# How do substitutions change a minibinder's fit to a Myb/SANT-like protein?

A loop tyrosine stands out at this binding site, with side chains from two binder helices gathered around it. It belongs to the target, a Myb/SANT-like domain-containing protein from Panicoideae grasses.

Target sequence: MVGKGSPKLRMIASGSPKLRRFLPTTSATNKKSSPKCSGVKKSEGSPKVKTRADWNPNLEKSHVDILHEYKDSGYRSDNGWNSEGWNRMVKEFHIRNKYVSYTKAQIQDKEGQLKRDYKMLKEARRQSGSSWNEKRNMVEGPPAMWNNLIVSFPKIKKFRNNKASFPLYDALGEL

Starting minibinder, 80 residues: QEELEEWSPEELQRLFQRFFREYFRQQVGEEAFEAFYNAYYDDDGDYDDPEAYDAAYEAYMRSWQEFERLFDEYLERRRQ

The predicted pose of the binder on its target:
């Protein structure tokens, strides 16, 4: 990708960002007096939106990096990591990601999701007429391929039409 | 007594994410911000411009790391 598609990114490289605009200029004391949100309804509502708010590309990469550090440890078997291994990895995850507070169950669930996504994409890569786009980290293939895969793997539709790349594919395959 | 200085981990996460969203929006602009969030986080979302998506994805990765440092500075100054 040539770097011309994102003109706003040049401001990041040119110097210190305008952090003052993004942070509350009023002290934390202003926080005590304004909790009443009576105007806008509870727009936090949709459960589907929670997944968007909780995980992101940086956190997923951090999680997989930690899995790699434990892949040849005494904490791992054919069924994955044991409870002590998970306790250690969860602790490490929060050391690296100070502004995130996830439970052990949430972190374990994400590993399962990434593993399932990898397996689905591996199957897509096996299909006749498929190809791997190295630049975009995604599987490309004709509509008939995707239509057939979706019957067997309904959740694979999130990877059709370049909706989401999967940059962690190789890292997950090497576990 | 010092409840404003003892944010729970969950409160700290919500504050961080709120300010990060505004930081990222400013870095990439409203159009790219909305398009990226729709494509990345919405199971039914789509993104018509793959090159713009890749640029926004890379900007997200960089902005998150940069914002962690800025947020550290904010918290340090607040304690003074």
């Amino acid at each position: 990708m040539v770097g011309k598609g994102s003109p706003k990114l040049r401001m990041i490289a040119s110097g210190s960002p305008k952090l003052r605009r993004f942070l509350p200029t009023t002290s934390a004391t202003n926080k005590k007096s304004s909790p009443k949100c009576s105007g806008v309804k509870k727009s936090e509502g949709s459960p589907k939106v929670k997944t968007r708010a909780d995980w992101n590309p940086n956190l997923e990469k951090s999680h997989v990096d930690i899995l790699h550090e434990y892949k040849d440890s005494g904490y791992r078997s054919d069924n994955g990591w044991n409870s002590e291994g998970w306790n250690r990895m969860v602790k490490e995850f929060h050391i690296r990601n100070k502004y995130v507070s996830y439970t052990k169950a949430q972190i374990q669930d994400k590993e399962g999701q990434l593993k399932r996504d990898y397996k689905m994409l591996k199957e897509a890569r096996r299909q006749s007429g498929s190809s791997w786009n190295e630049k975009r980290n995604m599987v490309e293939g004709p509509p008939a391929m995707w239509n057939n895969l979706i019957v067997s793997f309904p959740k694979i539709k999130k990877f059709r039409n370049n909706k989401a790349s999967f940059p962690l594919y190789d890292a997950l395959g090497e576990l | 007594q010092e409840e404003l200085e003892e944010w729970s981990p969950e409160e700290l996460q919500r504050l961080f994410q709120r300010f990060f969203r505004e930081y990222f929006r400013q870095q990439v602009g409203e159009e790219a911000f909305e398009a990226f969030y729709n494509a990345y986080y919405d199971d039914d979302g789509d993104y018509d411009d793959p090159e713009a998506y890749d640029a926004a994805y890379e900007a997200y990765m960089r902005s998150w790391q940069e914002f962690e440092r800025l947020f550290d500075e904010y918290l340090e100054r607040r304690r003074q």

That tyrosine is target Y99, and binder L12, F16, F71, D72 and L75 surround it. All structures here, and all judgments that binding rises, falls or holds steady, are computed rather than measured. Substitutions are always in the binder, and each mutant is made from and compared with the template, the best design so far.

## Q13M/Y40Q

Assume Q13M/Y40Q is introduced. Is binding predicted to drop?

Result: Yes, it is predicted to drop sharply. In helix 2, binder Q13 rests on target V100 and hydrogen-bonds to the S101 backbone. In helix 3, binder Y40 lies against target N56 and P57 and hydrogen-bonds to E60. Methionine gives up an amide and glutamine a ring, so either could be costly, but the mutant cannot be placed reliably.

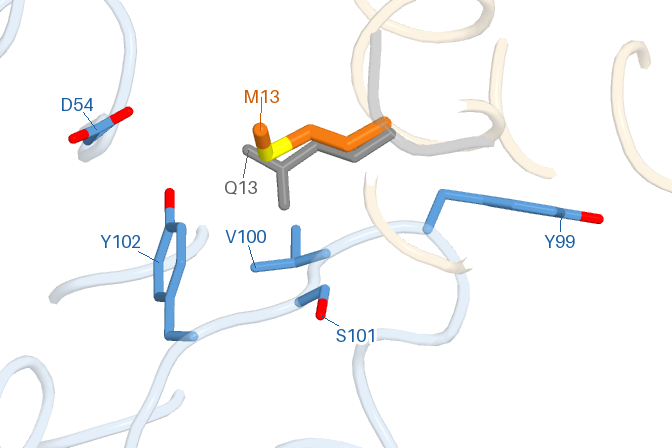
Q13M on the template's pose near target V100 and S101, with the old side chain gray, the new one orange and target residues blue. Each close-up shows one of several predicted models, with close polar atoms joined by dashes; some don't hold up in repeat predictions, and the text doesn't count them.

## A39E/E51K

Is A39E/E51K worth synthesizing if my goal is tighter binding?

Result: No, it is predicted to bind far worse. Neither binder A39 in helix 3 nor E51 in helix 4 holds a steady target contact, and the mutant has no dependable pose. Both substitutions alter charge, but the contacts do not explain the loss.

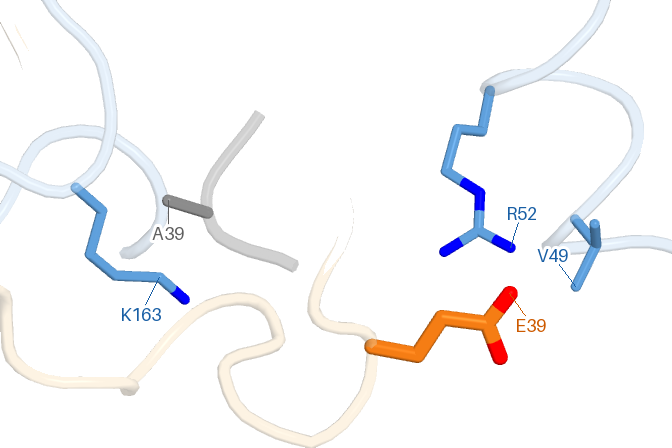
A39E on the template's pose, near target V49, R52 and K163.

## E66I

What's the binding verdict on E66I?

Result: Unfavorable, with much weaker predicted binding. Binder E66, in helix 4, has no regular partner on the target. Replacing this acid with a hydrophobic side chain leaves the binder's placement uncertain, for reasons the contacts do not reveal.

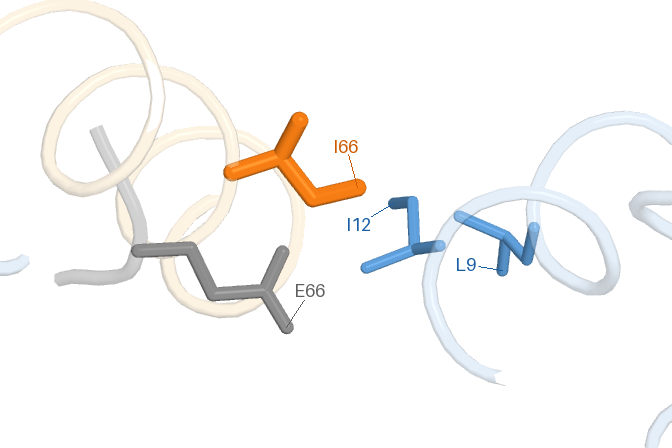
E66I on the template's pose, with target L9 and I12.

## Y57W

In the computational model, does Y57W tighten or loosen the complex?

Result: It loosens the modelled complex. Binder Y57, in helix 4, lies against target P57 and P167, whereas tryptophan keeps only P57. The binder moves, its Y40 losing packing against target N56 and P57, and its Y60 against P57. The larger ring may disturb this shared patch.

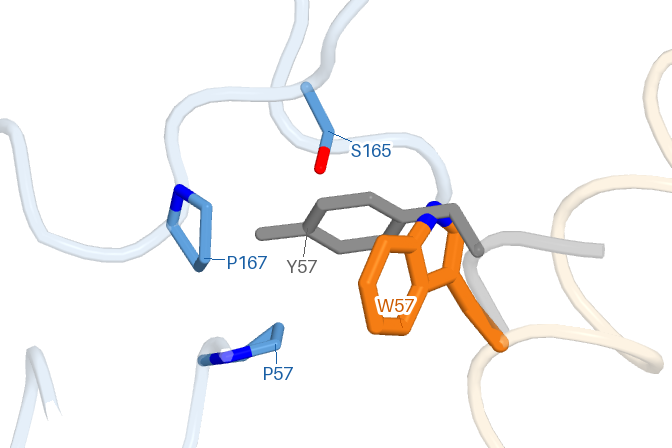
Y57W beside target P57, S165 and P167.

## E22K

Does E22K leave binding unchanged?

Result: No, predicted binding falls steeply. Binder E22, in helix 2, has no persistent target contact, and the mutant yields no trustworthy pose. Lysine may be unwelcome against a target rich in basic residues, although no specific contact shows this.

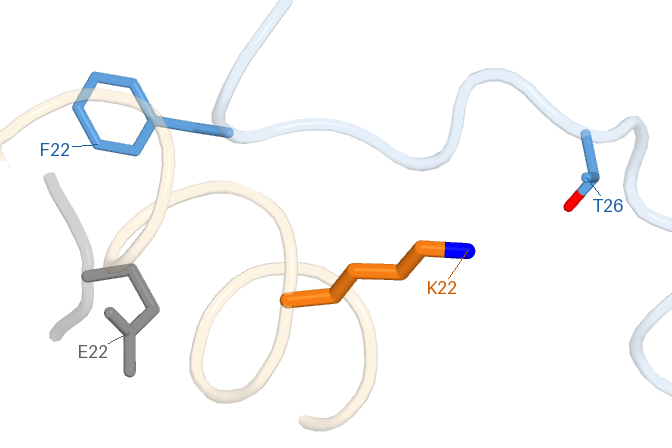
E22K on the template's pose, near target F22 and T26.

## F19M

Assume F19M is introduced. Is binding predicted to drop?

Result: No, it is predicted to rise, and this mutant becomes the template. Both side chains reach from helix 2 to target L23, but the binder repositions and its F36 gains packing against target P57. Flexible methionine may preserve the hydrophobic contact while allowing a better fit elsewhere.

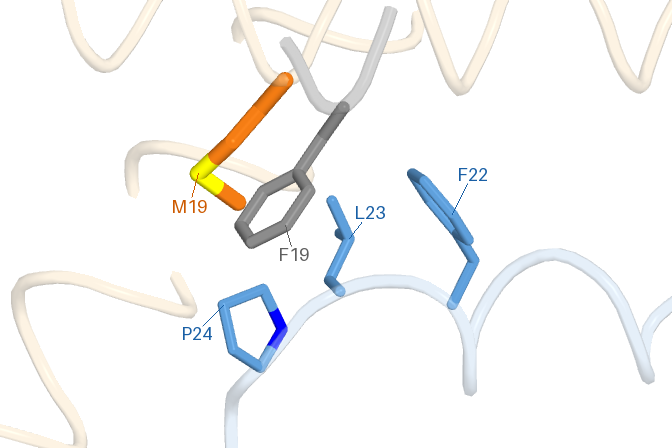
F19M beside target F22, L23 and P24.

## Y74T

Is Y74T worth making for tighter binding?

Result: Probably not, as predicted binding is about the same. Binder Y74, in helix 4, has no steady partner, while threonine hydrogen-bonds to target S16 and nestles against S16 and L19. Binder W64 meanwhile slips off target N56, perhaps cancelling the gain. The template keeps Y74.

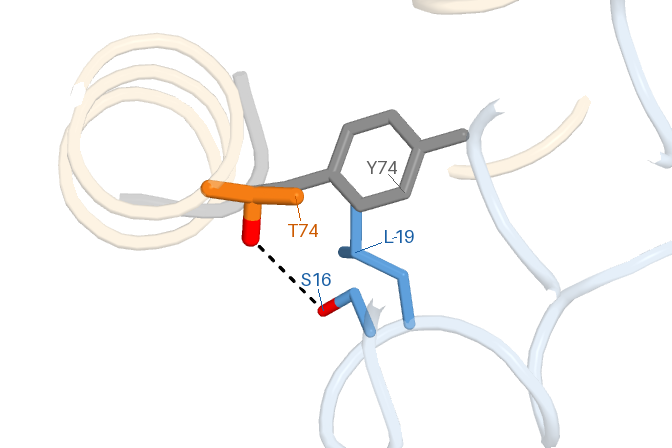
Y74T near target S16 and L19, with the template laid onto the new pose.

## R62G/E68K

What's the binding verdict on R62G/E68K?

Result: Unfavorable, with far weaker binding expected. Binder E68 only grazes target R96 and Y99, whereas lysine settles against Y99 in an altered pose. Binder position 62 has no stable contact before or after. Contacts alone do not explain the drop, though glycine could destabilize helix 4, or lysine could repel target R96.

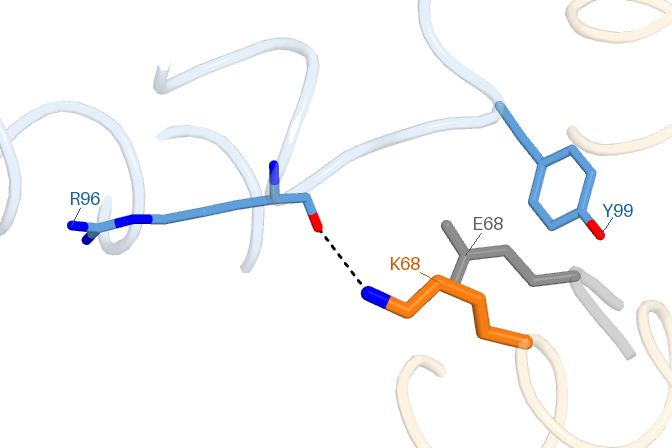
E68K beside target R96 and Y99.

## L12F/Y57D

Does L12F/Y57D tighten or loosen the modelled complex?

Result: It greatly loosens the modelled complex, leaving no convincing pose. Binder L12, in helix 2, leans on target Y99, where phenylalanine may be too bulky. Aspartate at binder position 57 removes the ring that meets target P57 and P167. Either substitution could be responsible.

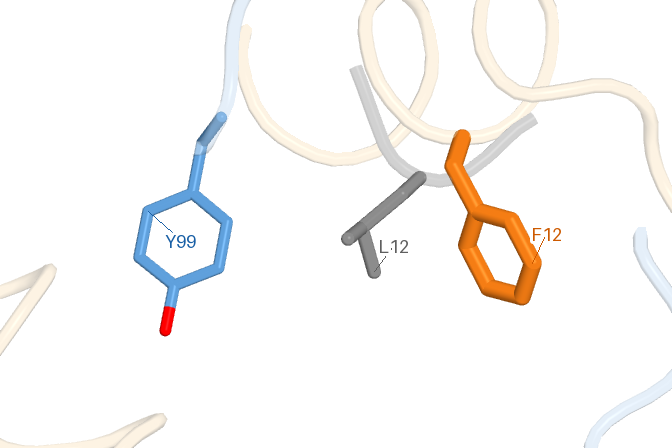
L12F on the template's pose, beside target Y99.

## E11R/R18H

Does E11R/R18H leave binding unchanged?

Result: No, computed binding goes down. Neither helix 2 residue engages the target steadily in the template. After the binder shifts, its R11 still has no partner and its H18 merely brushes target F22 and P24, so the cause is unclear.

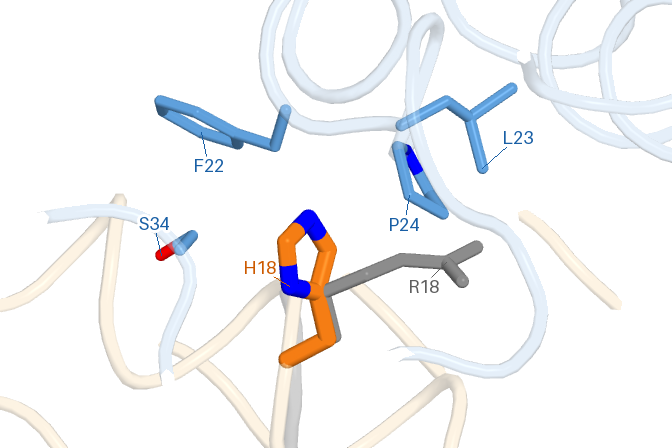
R18H near target F22 and P24, with the template laid onto the new pose.

## D54Y/F67L

Suppose D54Y/F67L is introduced into helix 4. Is binding predicted to drop?

Result: Yes, a large drop is predicted. Binder D54 sits against target R136 and hydrogen-bonds to S165, but tyrosine only skims them. Binder F67 has no steady contact, and leucine hardly reaches target L19.

In the new pose, binder W64 gains target V100 and binder L70 gains target K18 and L19, while binder F36 loses target P57. Removing an acid beside an arginine may outweigh the added packing, though D54Y is not tested alone.

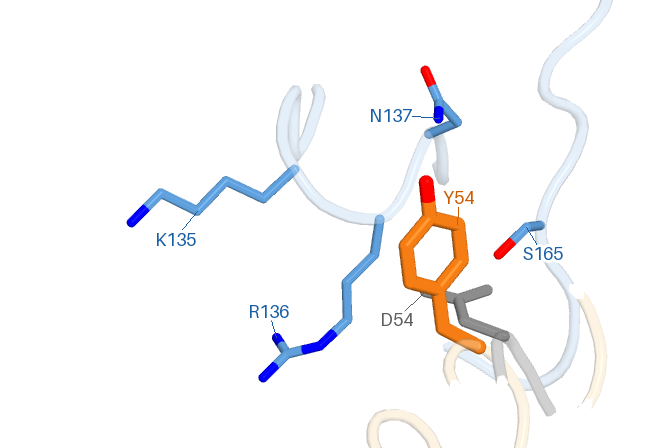
D54Y among target K135, R136, N137 and S165.

## D42N/Y47F

Is D42N/Y47F worth synthesizing for tighter binding?

Result: Yes, likely so. Predicted binding improves, and both loop substitutions join the template. Binder D42 makes a backbone hydrogen bond to target K163, which asparagine only grazes. Binder Y47 lightly touches target K163, and phenylalanine lightly touches N162 as well. The pose changes, but these faint contacts neither explain the gain nor single out one substitution.

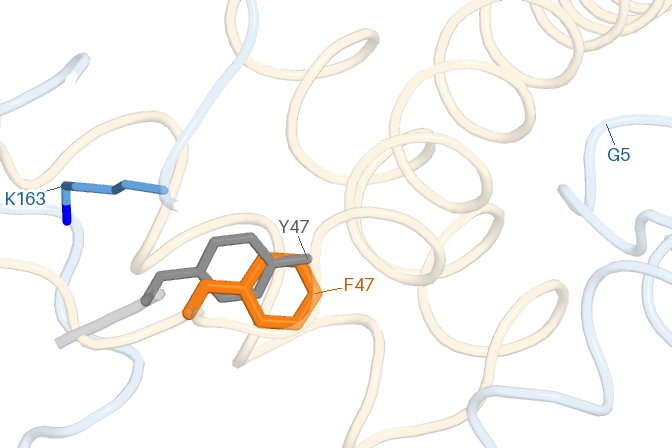
Y47F with target G5 and K163.

## G45D/W64H

What's the verdict on G45D/W64H?

Result: Unfavorable, with a large predicted loss of binding. Binder loop residue G45 scarcely meets target R160 and K163, while aspartate gains a salt bridge to R160 and a backbone hydrogen bond to K163.

However, binder W64 in helix 4 covers target N56, N58 and L59, and the smaller histidine retains only N58. Binder D44 also loses its salt bridge to target K157 as the pose moves. These losses plausibly outweigh the new bonds.

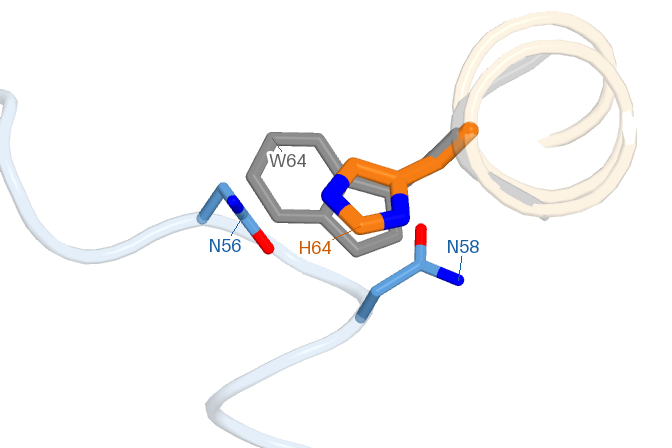
W64H near target N56 and N58, with the template laid onto the new pose.

## G29L

In the model, does G29L tighten or loosen the complex?

Result: It loosens the modelled complex severely, and no reliable pose emerges. Binder G29 has no lasting target contact to lose. It lies between helices 2 and 3, where the turn may need backbone angles that glycine adopts more easily than leucine.

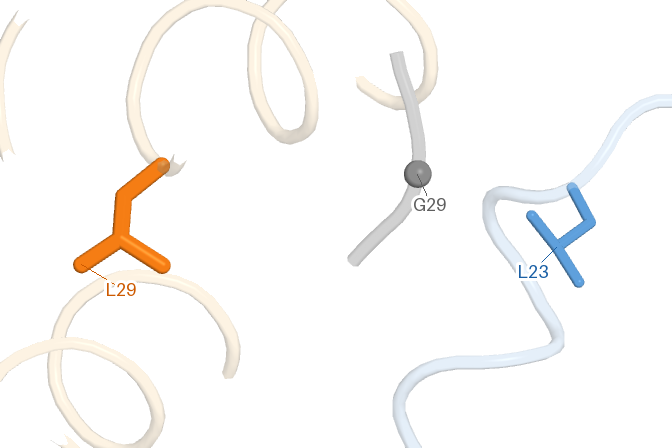
G29L on the template's pose, near target L23.

## E31V/Y40Q

Does E31V/Y40Q leave binding unchanged?

Result: No, predicted binding is far weaker, and the binder's position is uncertain. Within helix 3, binder E31 just brushes target F22, whereas binder Y40 engages target N56, P57 and E60. Losing tyrosine's ring and hydroxyl is again a reasonable suspect, but the accompanying substitution prevents firm blame.

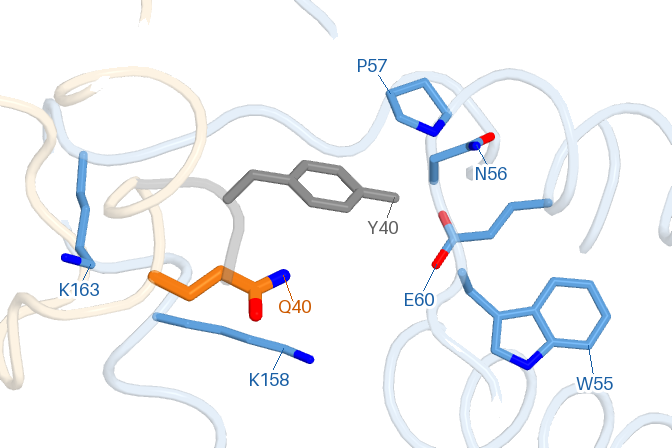
Y40Q on the template's pose, near target N56, P57 and E60.

## D44L

Assume D44L is introduced. Is binding predicted to drop?

Result: Yes, it is predicted to drop heavily. Binder loop residue D44 forms a salt bridge with target K157. Leucine cannot pair with that charge and finds no steady partner in the altered pose, suggesting that the acid helps anchor this loop.

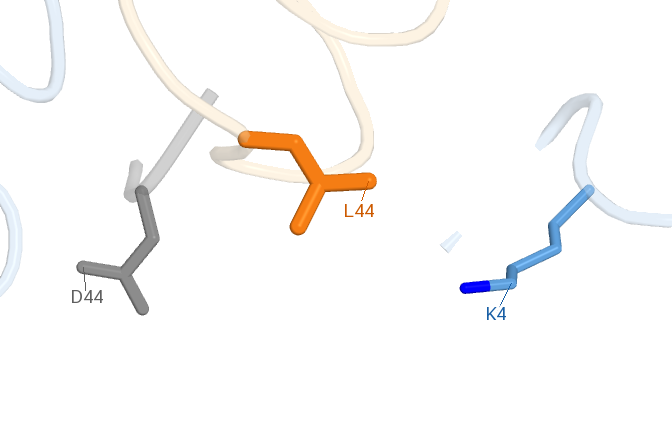
D44L with target K4, the template laid onto the new pose.

## E31M/L75W

Is E31M/L75W worth making if I want tighter binding?

Result: No, it is expected to bind much worse. Binder E31 has only a glancing contact with target F22, while binder L75, in helix 4, presses against target Y99. Tryptophan may overcrowd that cluster, but there is no dependable pose to check, and E31M may contribute.

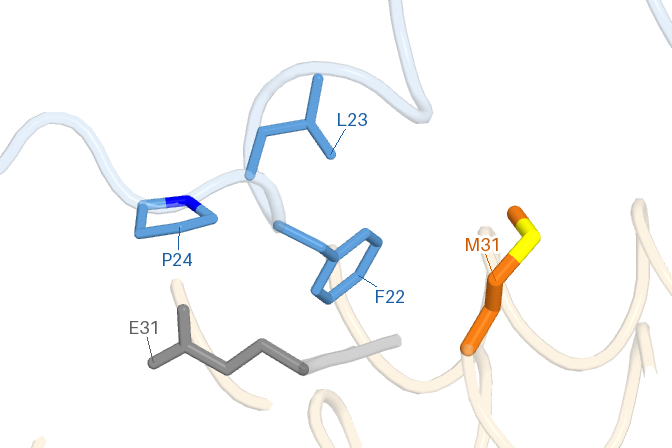
E31M on the template's pose, near target F22, L23 and P24.

## Y57R/D72E

What's the binding verdict on Y57R/D72E?

Result: Favorable, with stronger predicted binding, so both helix 4 substitutions are kept. At binder position 57, arginine retains tyrosine's packing against target P57, gives up P167 and adds a hydrogen bond to S165. Its long stem and polar tip seem suited to doing both jobs.

Binder E72 preserves aspartate's salt bridge to target K98 and hydrogen bond to Y99, though not its packing against Y99. As the pose adjusts, binder G45 gains a backbone hydrogen bond to target N161. Neither substitution can be credited alone.

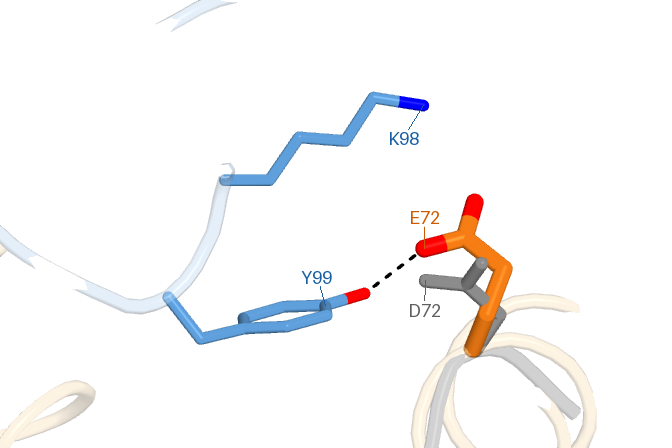
D72E beside target K98 and Y99, with the previous template laid onto the new pose.

## Which design comes out best?

The best design carries F19M/D42N/Y47F/Y57R/D72E. It is predicted to bind far better than the start, and its interface is modelled with confidence.

Final sequence: QEELEEWSPEELQRLFQRMFREYFRQQVGEEAFEAFYNAYYNDDGDFDDPEAYDAAREAYMRSWQEFERLFEEYLERRRQ

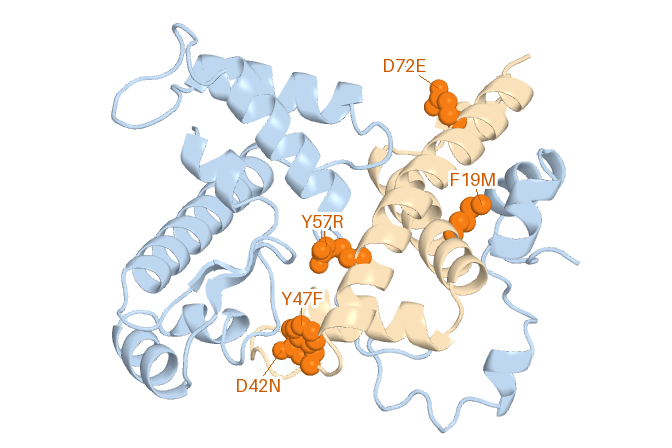
The whole final complex, target pale blue and binder pale orange, with side chains that differ from the start as orange spheres.

## What does this target want from a binder?

The predictions favor nonpolar packing at three patches. Around target Y99, binder L12, F16, F71 and L75 form a hydrophobic cluster, with binder Q13 hydrogen-bonding to the target backbone nearby. Across target N56 to L59, binder F36, Y40, Y60, M61 and W64 supply large, mostly aromatic side chains. Against target L19, F22 and L23, methionine at binder position 19 is preferred to phenylalanine.

They also favor acids facing the target's basic residues: binder D44, D54 and E72 pair with target K157, R136 and K98, respectively. Arginine at binder position 57, which can both pack and hydrogen-bond, is favored together with E72, as is the loop pair N42 and F47.

The single substitutions argue against leucine at binder positions 29 and 44, tryptophan at 57, lysine at 22 and isoleucine at 66. The paired ones caution, less directly, against shrinking binder Y40 or W64, enlarging L12 or L75, or removing the acid at 54. Positions with no steady target contact are not automatically free to change, and added contacts do not guarantee stronger predicted binding.